Target, a chloramphenicol acetyltransferase from Flavobacteriaceae: MYKFKEIGDNVEIFEPISIIDESKLTIKSNVRLSEFTLISGGEGVYIGNYVHIANHVSIAGGGILVVEDFVGVCAGVRIITGSDDITGNGIPSPMVSDEFRSYYRSHVVLKKHSFIGTNVIIHPGVTIGEGAVVASGSLVTKDLEPWGIYMGSPARKVRGRNMDTIKAMEKEIYKKNNIIPSNFDDVLNK
Starting binder, a 65-residue minibinder: MSADDYSKVEILIMIMDGAIDGLLTEDEADELVSKVEAGEDVNPEVRELVRKAEAHRAGRTVIKH

Predicted starting complex, target first:
Amino acid sequence: MYKFKEIGDNVEIFEPISIIDESKLTIKSNVRLSEFTLISGGEGVYIGNYVHIANHVSIAGGGILVVEDFVGVCAGVRIITGSDDITGNGIPSPMVSDEFRSYYRSHVVLKKHSFIGTNVIIHPGVTIGEGAVVASGSLVTKDLEPWGIYMGSPARKVRGRNMDTIKAMEKEIYKKNNIIPSNFDDVLNK
Amino acid sequence: MSADDYSKVEILIMIMDGAIDGLLTEDEADELVSKVEAGEDVNPEVRELVRKAEAHRAGRTVIKH
Repeated sequence: MYKFKEIGDNVEIFEPISIIDESKLTIKSNVRLSEFTLISGGEGVYIGNYVHIANHVSIAGGGILVVEDFVGVCAGVRIITGSDDITGNGIPSPMVSDEFRSYYRSHVVLKKHSFIGTNVIIHPGVTIGEGAVVASGSLVTKDLEPWGIYMGSPARKVRGRNMDTIKAMEKEIYKKNNIIPSNFDDVLNK
Repeated sequence: MSADDYSKVEILIMIMDGAIDGLLTEDEADELVSKVEAGEDVNPEVRELVRKAEAHRAGRTVIKH
């Protein structure tokens, strides 16, 4: 039995799943977490309403993850919230003492309505803009602007995404289902 | 089972979940979203998606809250 920091209603957790330090997880309502996913709590994991995280996803690196409302994360996605330095300022291994390591904790933010395709890799410090779509297999190394469709390694914008219908429906969903939109604006301030 | 039982909003959520679960290809999901946005009749597609979703859920172990 998990002891989450917060958990809303209509949350489905499909087993087997690996959730490490679950007291760091805030989970809102209408959320699905699927099998063989690894979620390491790190400095905090915040999951909004109507979020679906597919199977074999990994969330690791020890930093902060924010997943806003209506985000979809497809199978095999790698969300990296922190890293050892790889440019020569330390030995990048947890098996050596900390005096020989140089590592950092950062964040990843998936803004409302973003969609992360299968096997996408997201580097530490990245914000995926509202409504942005990342095509399967892409490598995301920089912030992505809202309402674009991105692909490649590294990912680049290939076209725009229509926001009009999605924004109109967002209003209808919150009203119809009496859902208080998630607000994680303050989690990155400390 | 009738697709008329679902609002446009509910249908769009089902399409998203279907794509994430691999029940729809990205192209199939995009096409279906376009039909819904255009107000086209999607009853056959929704009925099939509901059937796939129910089958996909069967036999899995879930903790519910």

The target belongs to a group of enzymes that inactivate the antibiotic chloramphenicol by acetylating it. Every structure and binding outcome below was computed, and none has been measured.

The site on the target combined three surfaces: an edge strand running from N10 to F14, a central patch around H52, G72, C74 and F115, and a helical face from T165 to N177. In the starting design, helix 1 of the binder crossed the helical face and the central patch. Its C-terminal strand paired with the target's edge strand through backbone hydrogen bonds from I63 and H65. Each mutant below was compared with the baseline, the best design up to that point.

## Mutant 1: E26M and V62P

E26, on helix 2 of the binder, only grazed S136 of the target. V62, in the loop before the C-terminal strand, rested against the target's E12 and F14. Together, E26M and V62P were expected to lower affinity for the target, and the baseline was kept. Neither new side chain was placed reliably, so the model did not show which change was responsible.

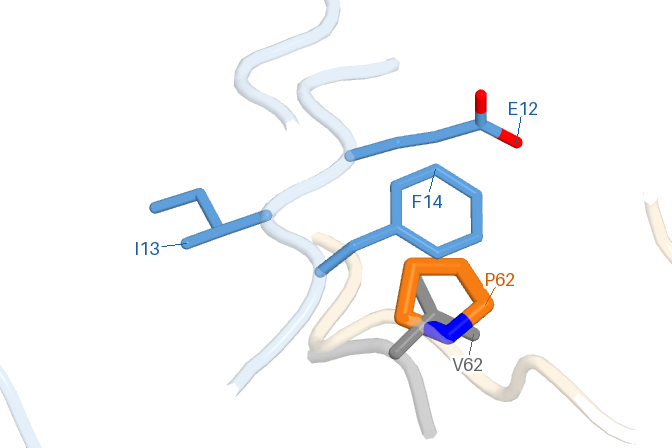
Close-up of V62P in the binder, with the old side chain in gray, the new one in orange and target residues E12, I13 and F14 in blue. These views use one predicted model apiece and draw its polar contacts as dashes; the discussion ignores those that don't recur across predictions.

## Mutant 2: D17E, T61R and H65M

D17, on helix 1, hydrogen-bonded to the target's H52 and lay against it. T61 made a backbone hydrogen bond with E15, while H65 touched I7 and paired through its backbone with N10 and V11. The triple mutant was likely to bind the target about as well as the baseline, which was retained. E17 made only slight contact with H52, but R61 gained a modelled salt bridge with E15 and M65 reached F4 as well as I7. These gains may have offset the weaker contact at H52.

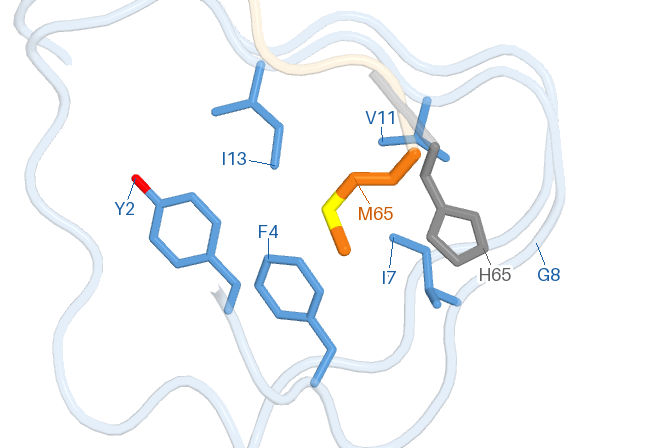
Close-up of H65M in the binder, with target residues Y2, F4, I7, G8, V11 and I13.

## Mutant 3: E10Y and R57Y

E10, on helix 1, formed a salt bridge with the target's K176. R57, on helix 3, formed one with E12 but also sat near the like-charged R32. With both changes applied, binding was predicted to stay flat, and the baseline stood. Y10 held no steady contact, whereas Y57 lay against F14 and R32 and hydrogen-bonded to R32. The new contacts of Y57 plausibly made up for the two lost salt bridges.

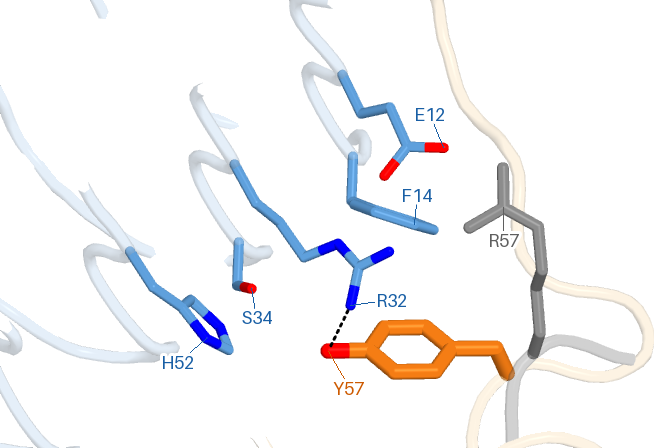
Close-up of R57Y in the binder, with target residues E12, F14, R32, S34 and H52.

## Mutant 4: V62P

Here the loop change was tested alone, against the same V62 contacts with E12 and F14. V62P in the binder was expected to lower affinity for the target, so valine stayed in the baseline. The position of P62 was too uncertain to interpret, and the contacts did not explain the loss.

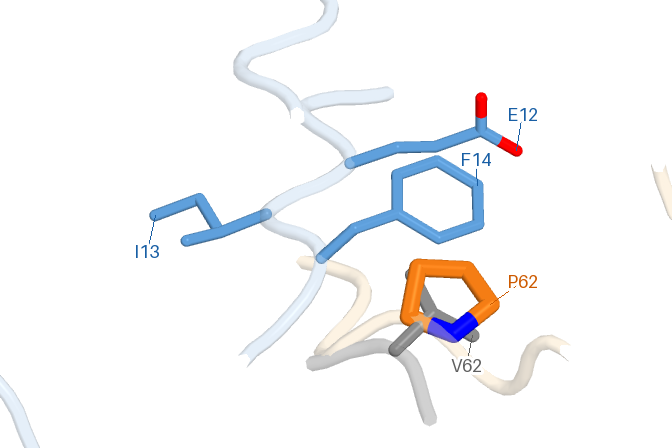
Close-up of V62P alone in the binder, with target residues E12, I13 and F14.

## Mutant 5: E26A and I63V

E26 still only brushed S136. I63, on the C-terminal strand, touched the target's Y2 and E15 and made a backbone hydrogen bond with I13. The double mutant was likely to bind the target about as well as the baseline, which did not change. V63 kept the backbone bond and the contact with E15 but lost Y2, as might be expected of a slightly smaller side chain. A26 made no lasting contact.

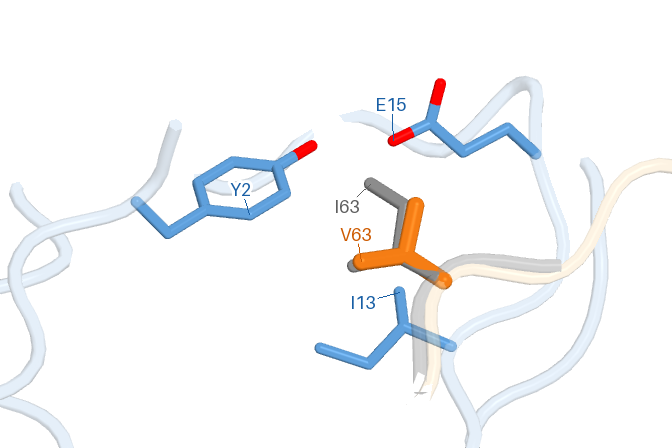
Close-up of I63V in the binder, with target residues Y2, I13 and E15.

## Mutant 6: D17V

This mutant changed only D17, the hydrogen-bonding partner of H52. With D17V applied, binding was predicted to go down sharply, and aspartate was kept. V17 had no dependable placement. A likely reason is that valine has neither the charge nor the polarity to replace aspartate beside a histidine.

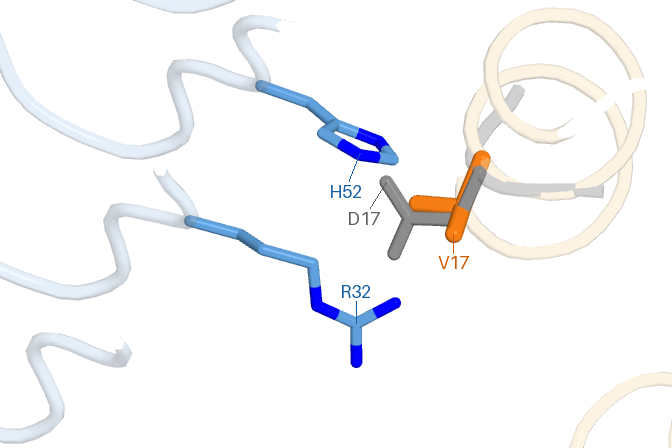
Close-up of D17V in the binder, with target residues R32 and H52.

## Mutant 7: I13F, E26S and V62A

I13, on helix 1, packed against the target's Y50 and I173. E26 and V62 had the contacts already described. The triple mutant was expected to lower affinity for the target, and none of its changes was carried forward. None of the three new residues was positioned with confidence, so the loss could not be assigned to any one of them.

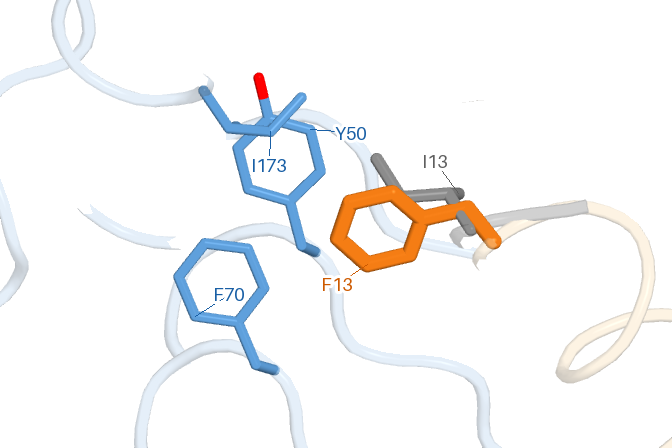
Close-up of I13F in the binder, with target residues Y50, F70 and I173.

## Mutant 8: R60F, V62K and H65M

R60, in the loop before the strand, lay against the target's F14 and formed a salt bridge with E35. V62 and H65 were replaced alongside it. This mutant was likely to bind the target far less avidly than the baseline, which was kept. The new contacts could not be read. Phenylalanine cannot form a salt bridge with E35, which may have contributed, but the three changes were not separated.

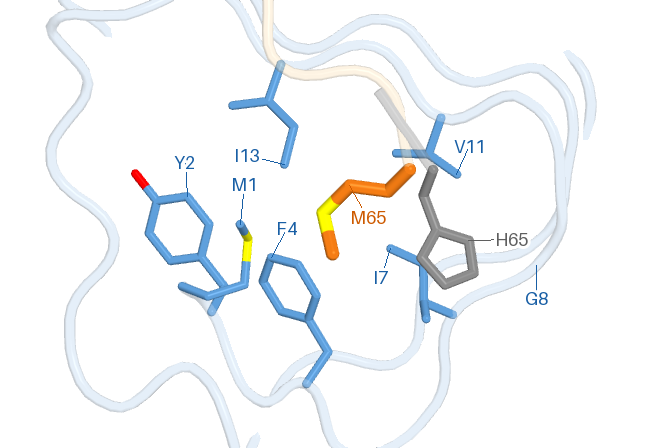
Close-up of H65M in the binder, with target residues M1, Y2, F4, I7, G8, V11 and I13.

## Mutant 9: E10Y, V62W and H65V

These changes replaced the salt-bridging E10, the loop residue V62 and the strand residue H65. With all three applied, binding was predicted to fall steeply, so the baseline remained. No new side chain had a trustworthy position. Tryptophan is much larger than valine and may have fitted poorly in the loop, although the other two changes could also have contributed.

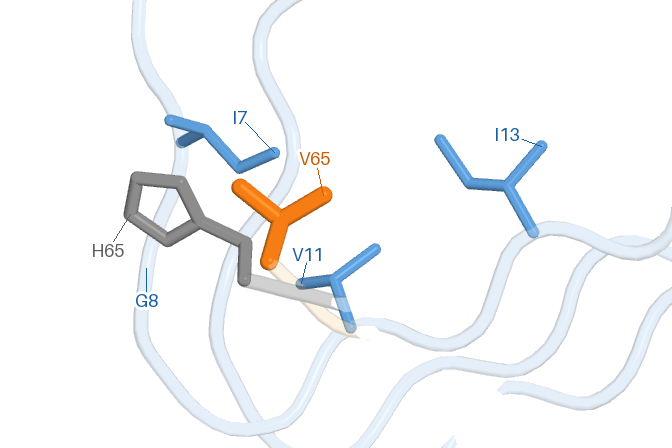
Close-up of H65V in the binder, with target residues I7, G8, V11 and I13.

## Mutant 10: I20T, E26M and D30E

I20, on helix 1, packed against H52, A54, G72, C74 and F115 in the target's central patch. E26 grazed S136, and D30, on helix 2, had no steady partner. The triple mutant was expected to raise affinity for the target, and all three changes entered the baseline. T20 kept H52, G72 and C74, M26 packed against F115, and E30 formed a salt bridge with R161. The added hydrophobic and charged contacts probably helped, but their shares are unknown.

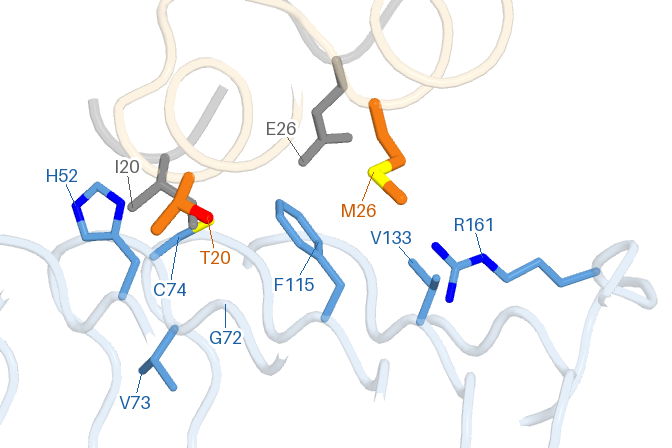
Close-up of I20T and E26M in the binder, with target residues H52, G72, V73, C74, F115, V133 and R161.

## Mutant 11: K64D

K64, on the C-terminal strand, made slight contact with the target's V11 and E12. The K64D mutant was likely to bind the target about as well as the new baseline, and lysine was retained. D64 put a negative charge near that of E12, normally an unfavorable arrangement. The contacts did not show clearly why the predicted cost was so small.

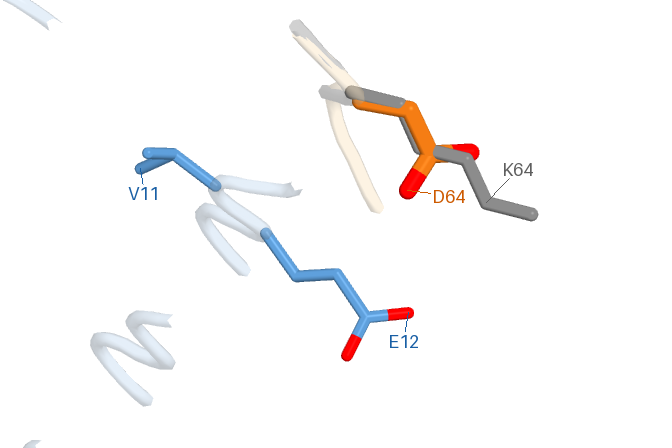
Close-up of K64D in the binder, with target residues V11 and E12.

## Mutant 12: V33M

V33, on helix 2, only just reached T165 and M169 on the target's helical face. With V33M applied, binding was predicted to go up, and M33 joined the baseline. The new side chain packed against I166 and M169. Methionine's longer hydrophobic side chain probably covered this greasy surface better, even though V9 and I13 each lost a contact nearby.

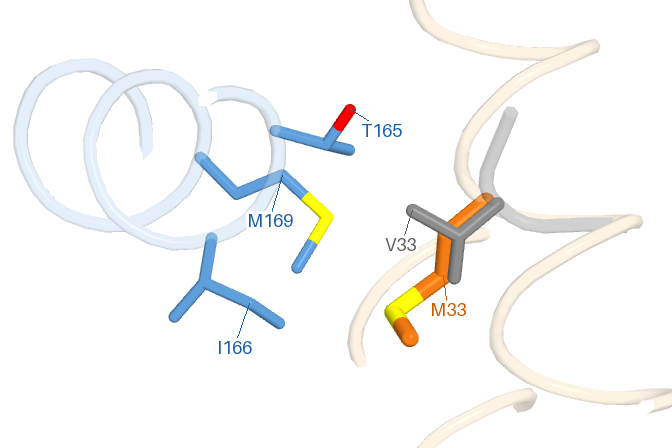
Close-up of V33M in the binder, with target residues T165, I166 and M169.

## Mutant 13: M26E, M33Q and T61L

M26 packed against F115, M33 against I166 and M169, and T61 made its backbone hydrogen bond with E15. The triple mutant was expected to lower affinity for the target by a wide margin, and the baseline was kept. None of the replacements was placed reliably. Putting charged and polar groups where methionines had met hydrophobic residues probably hurt, though T61L was not tested separately.

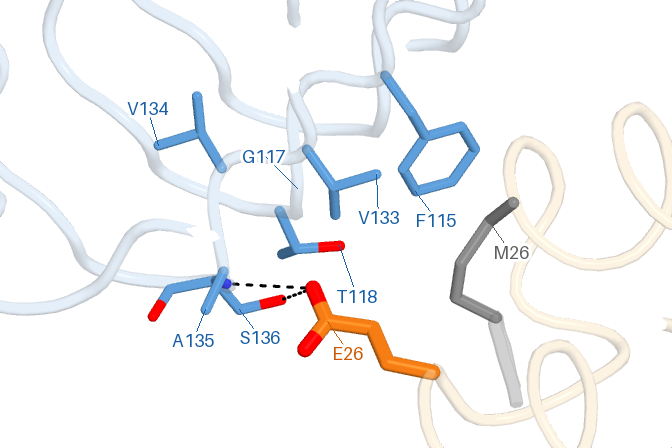
Close-up of M26E in the binder, with target residues F115, G117, T118, V133, V134, A135 and S136.

## Mutant 14: R57Y and V62P

R57 now packed against F14 as well as pairing with E12, and it still sat near the like-charged R32. V62 touched E12 and F14. The double mutant was likely to bind the target more avidly than the baseline, and both changes were carried forward. Y57 lay against F14 and R32 and hydrogen-bonded to R32, while P62 kept both of valine's contacts. Removing the like charge beside R32 may have helped, but the pair was not separated.

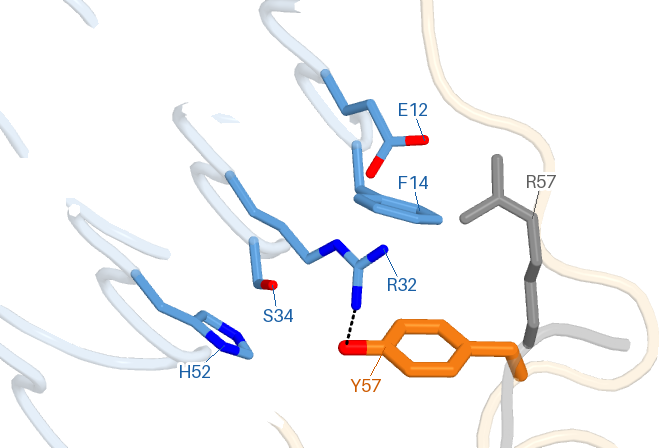
Close-up of R57Y in the binder, with target residues E12, F14, R32, S34 and H52.

## Mutant 15: D21E

D21, on helix 1, hydrogen-bonded to the target's H52. With D21E applied, binding was predicted to drop heavily, so aspartate stayed. E21 had no reliable position. The charge was unchanged, so the longer side chain may have fitted poorly.

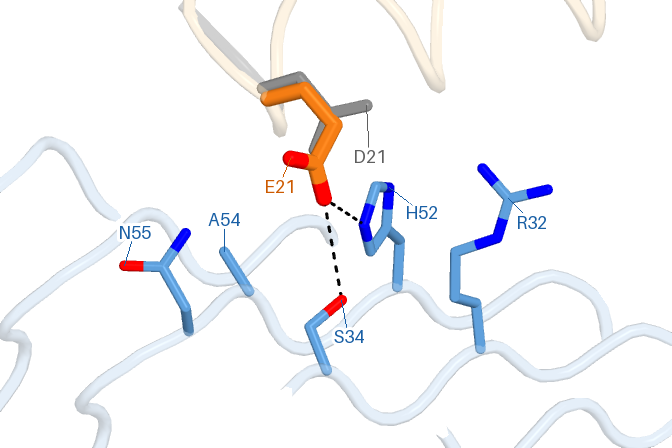
Close-up of D21E in the binder, with target residues R32, S34, H52, A54 and N55.

## What the target wants from a binder

The best design was the baseline left by mutant 14, carrying I20T, E26M, D30E, V33M, R57Y and V62P. It was predicted to bind far better than the starting design.

Final binder: MSADDYSKVEILIMIMDGATDGLLTMDEAEELMSKVEAGEDVNPEVRELVRKAEAHYAGRTPIKH

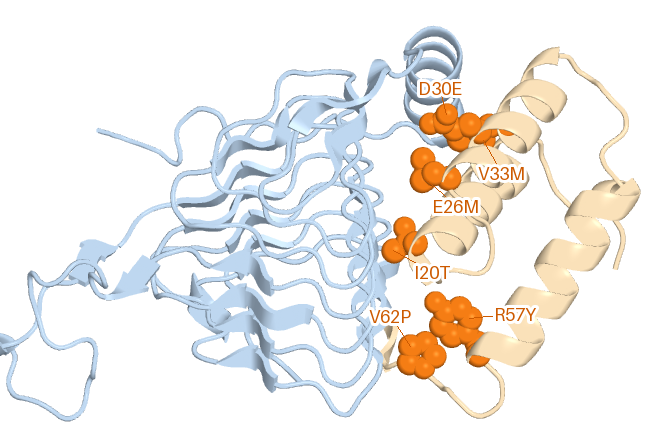
The whole final complex, with the target in pale blue, the binder in pale orange and the side chains that differ from the start as orange spheres.

Around the target's H52, the predictions favor short acidic side chains at D17 and D21. Valine at 17 and glutamate at 21 were each predicted to be very costly on their own, although glutamate at 17 was tolerated within a group.

Along the target's helical face, they favor a long hydrophobic side chain. V33M showed this alone, with M33 covering I166 and M169. Methionine at 26 probably plays a similar role against F115, but it was only ever tested in combination. Polar or charged groups at these two positions are best avoided. Nearby, an acidic residue at 30 can pair with R161.

At the edge strand, the binder's own strand should keep its backbone pairing with N10, V11 and I13. At 57, an aromatic residue that can also hydrogen-bond suits F14 and R32. R60 is worth keeping for its modelled salt bridge with E35, since its only replacement came in a group that fared very badly.

Position 62 calls for caution. Proline was predicted to hurt in the starting design but was part of an improvement later, alongside R57Y, so its value seems to depend on its surroundings. Alanine, lysine and tryptophan appeared there only in groups that lost ground.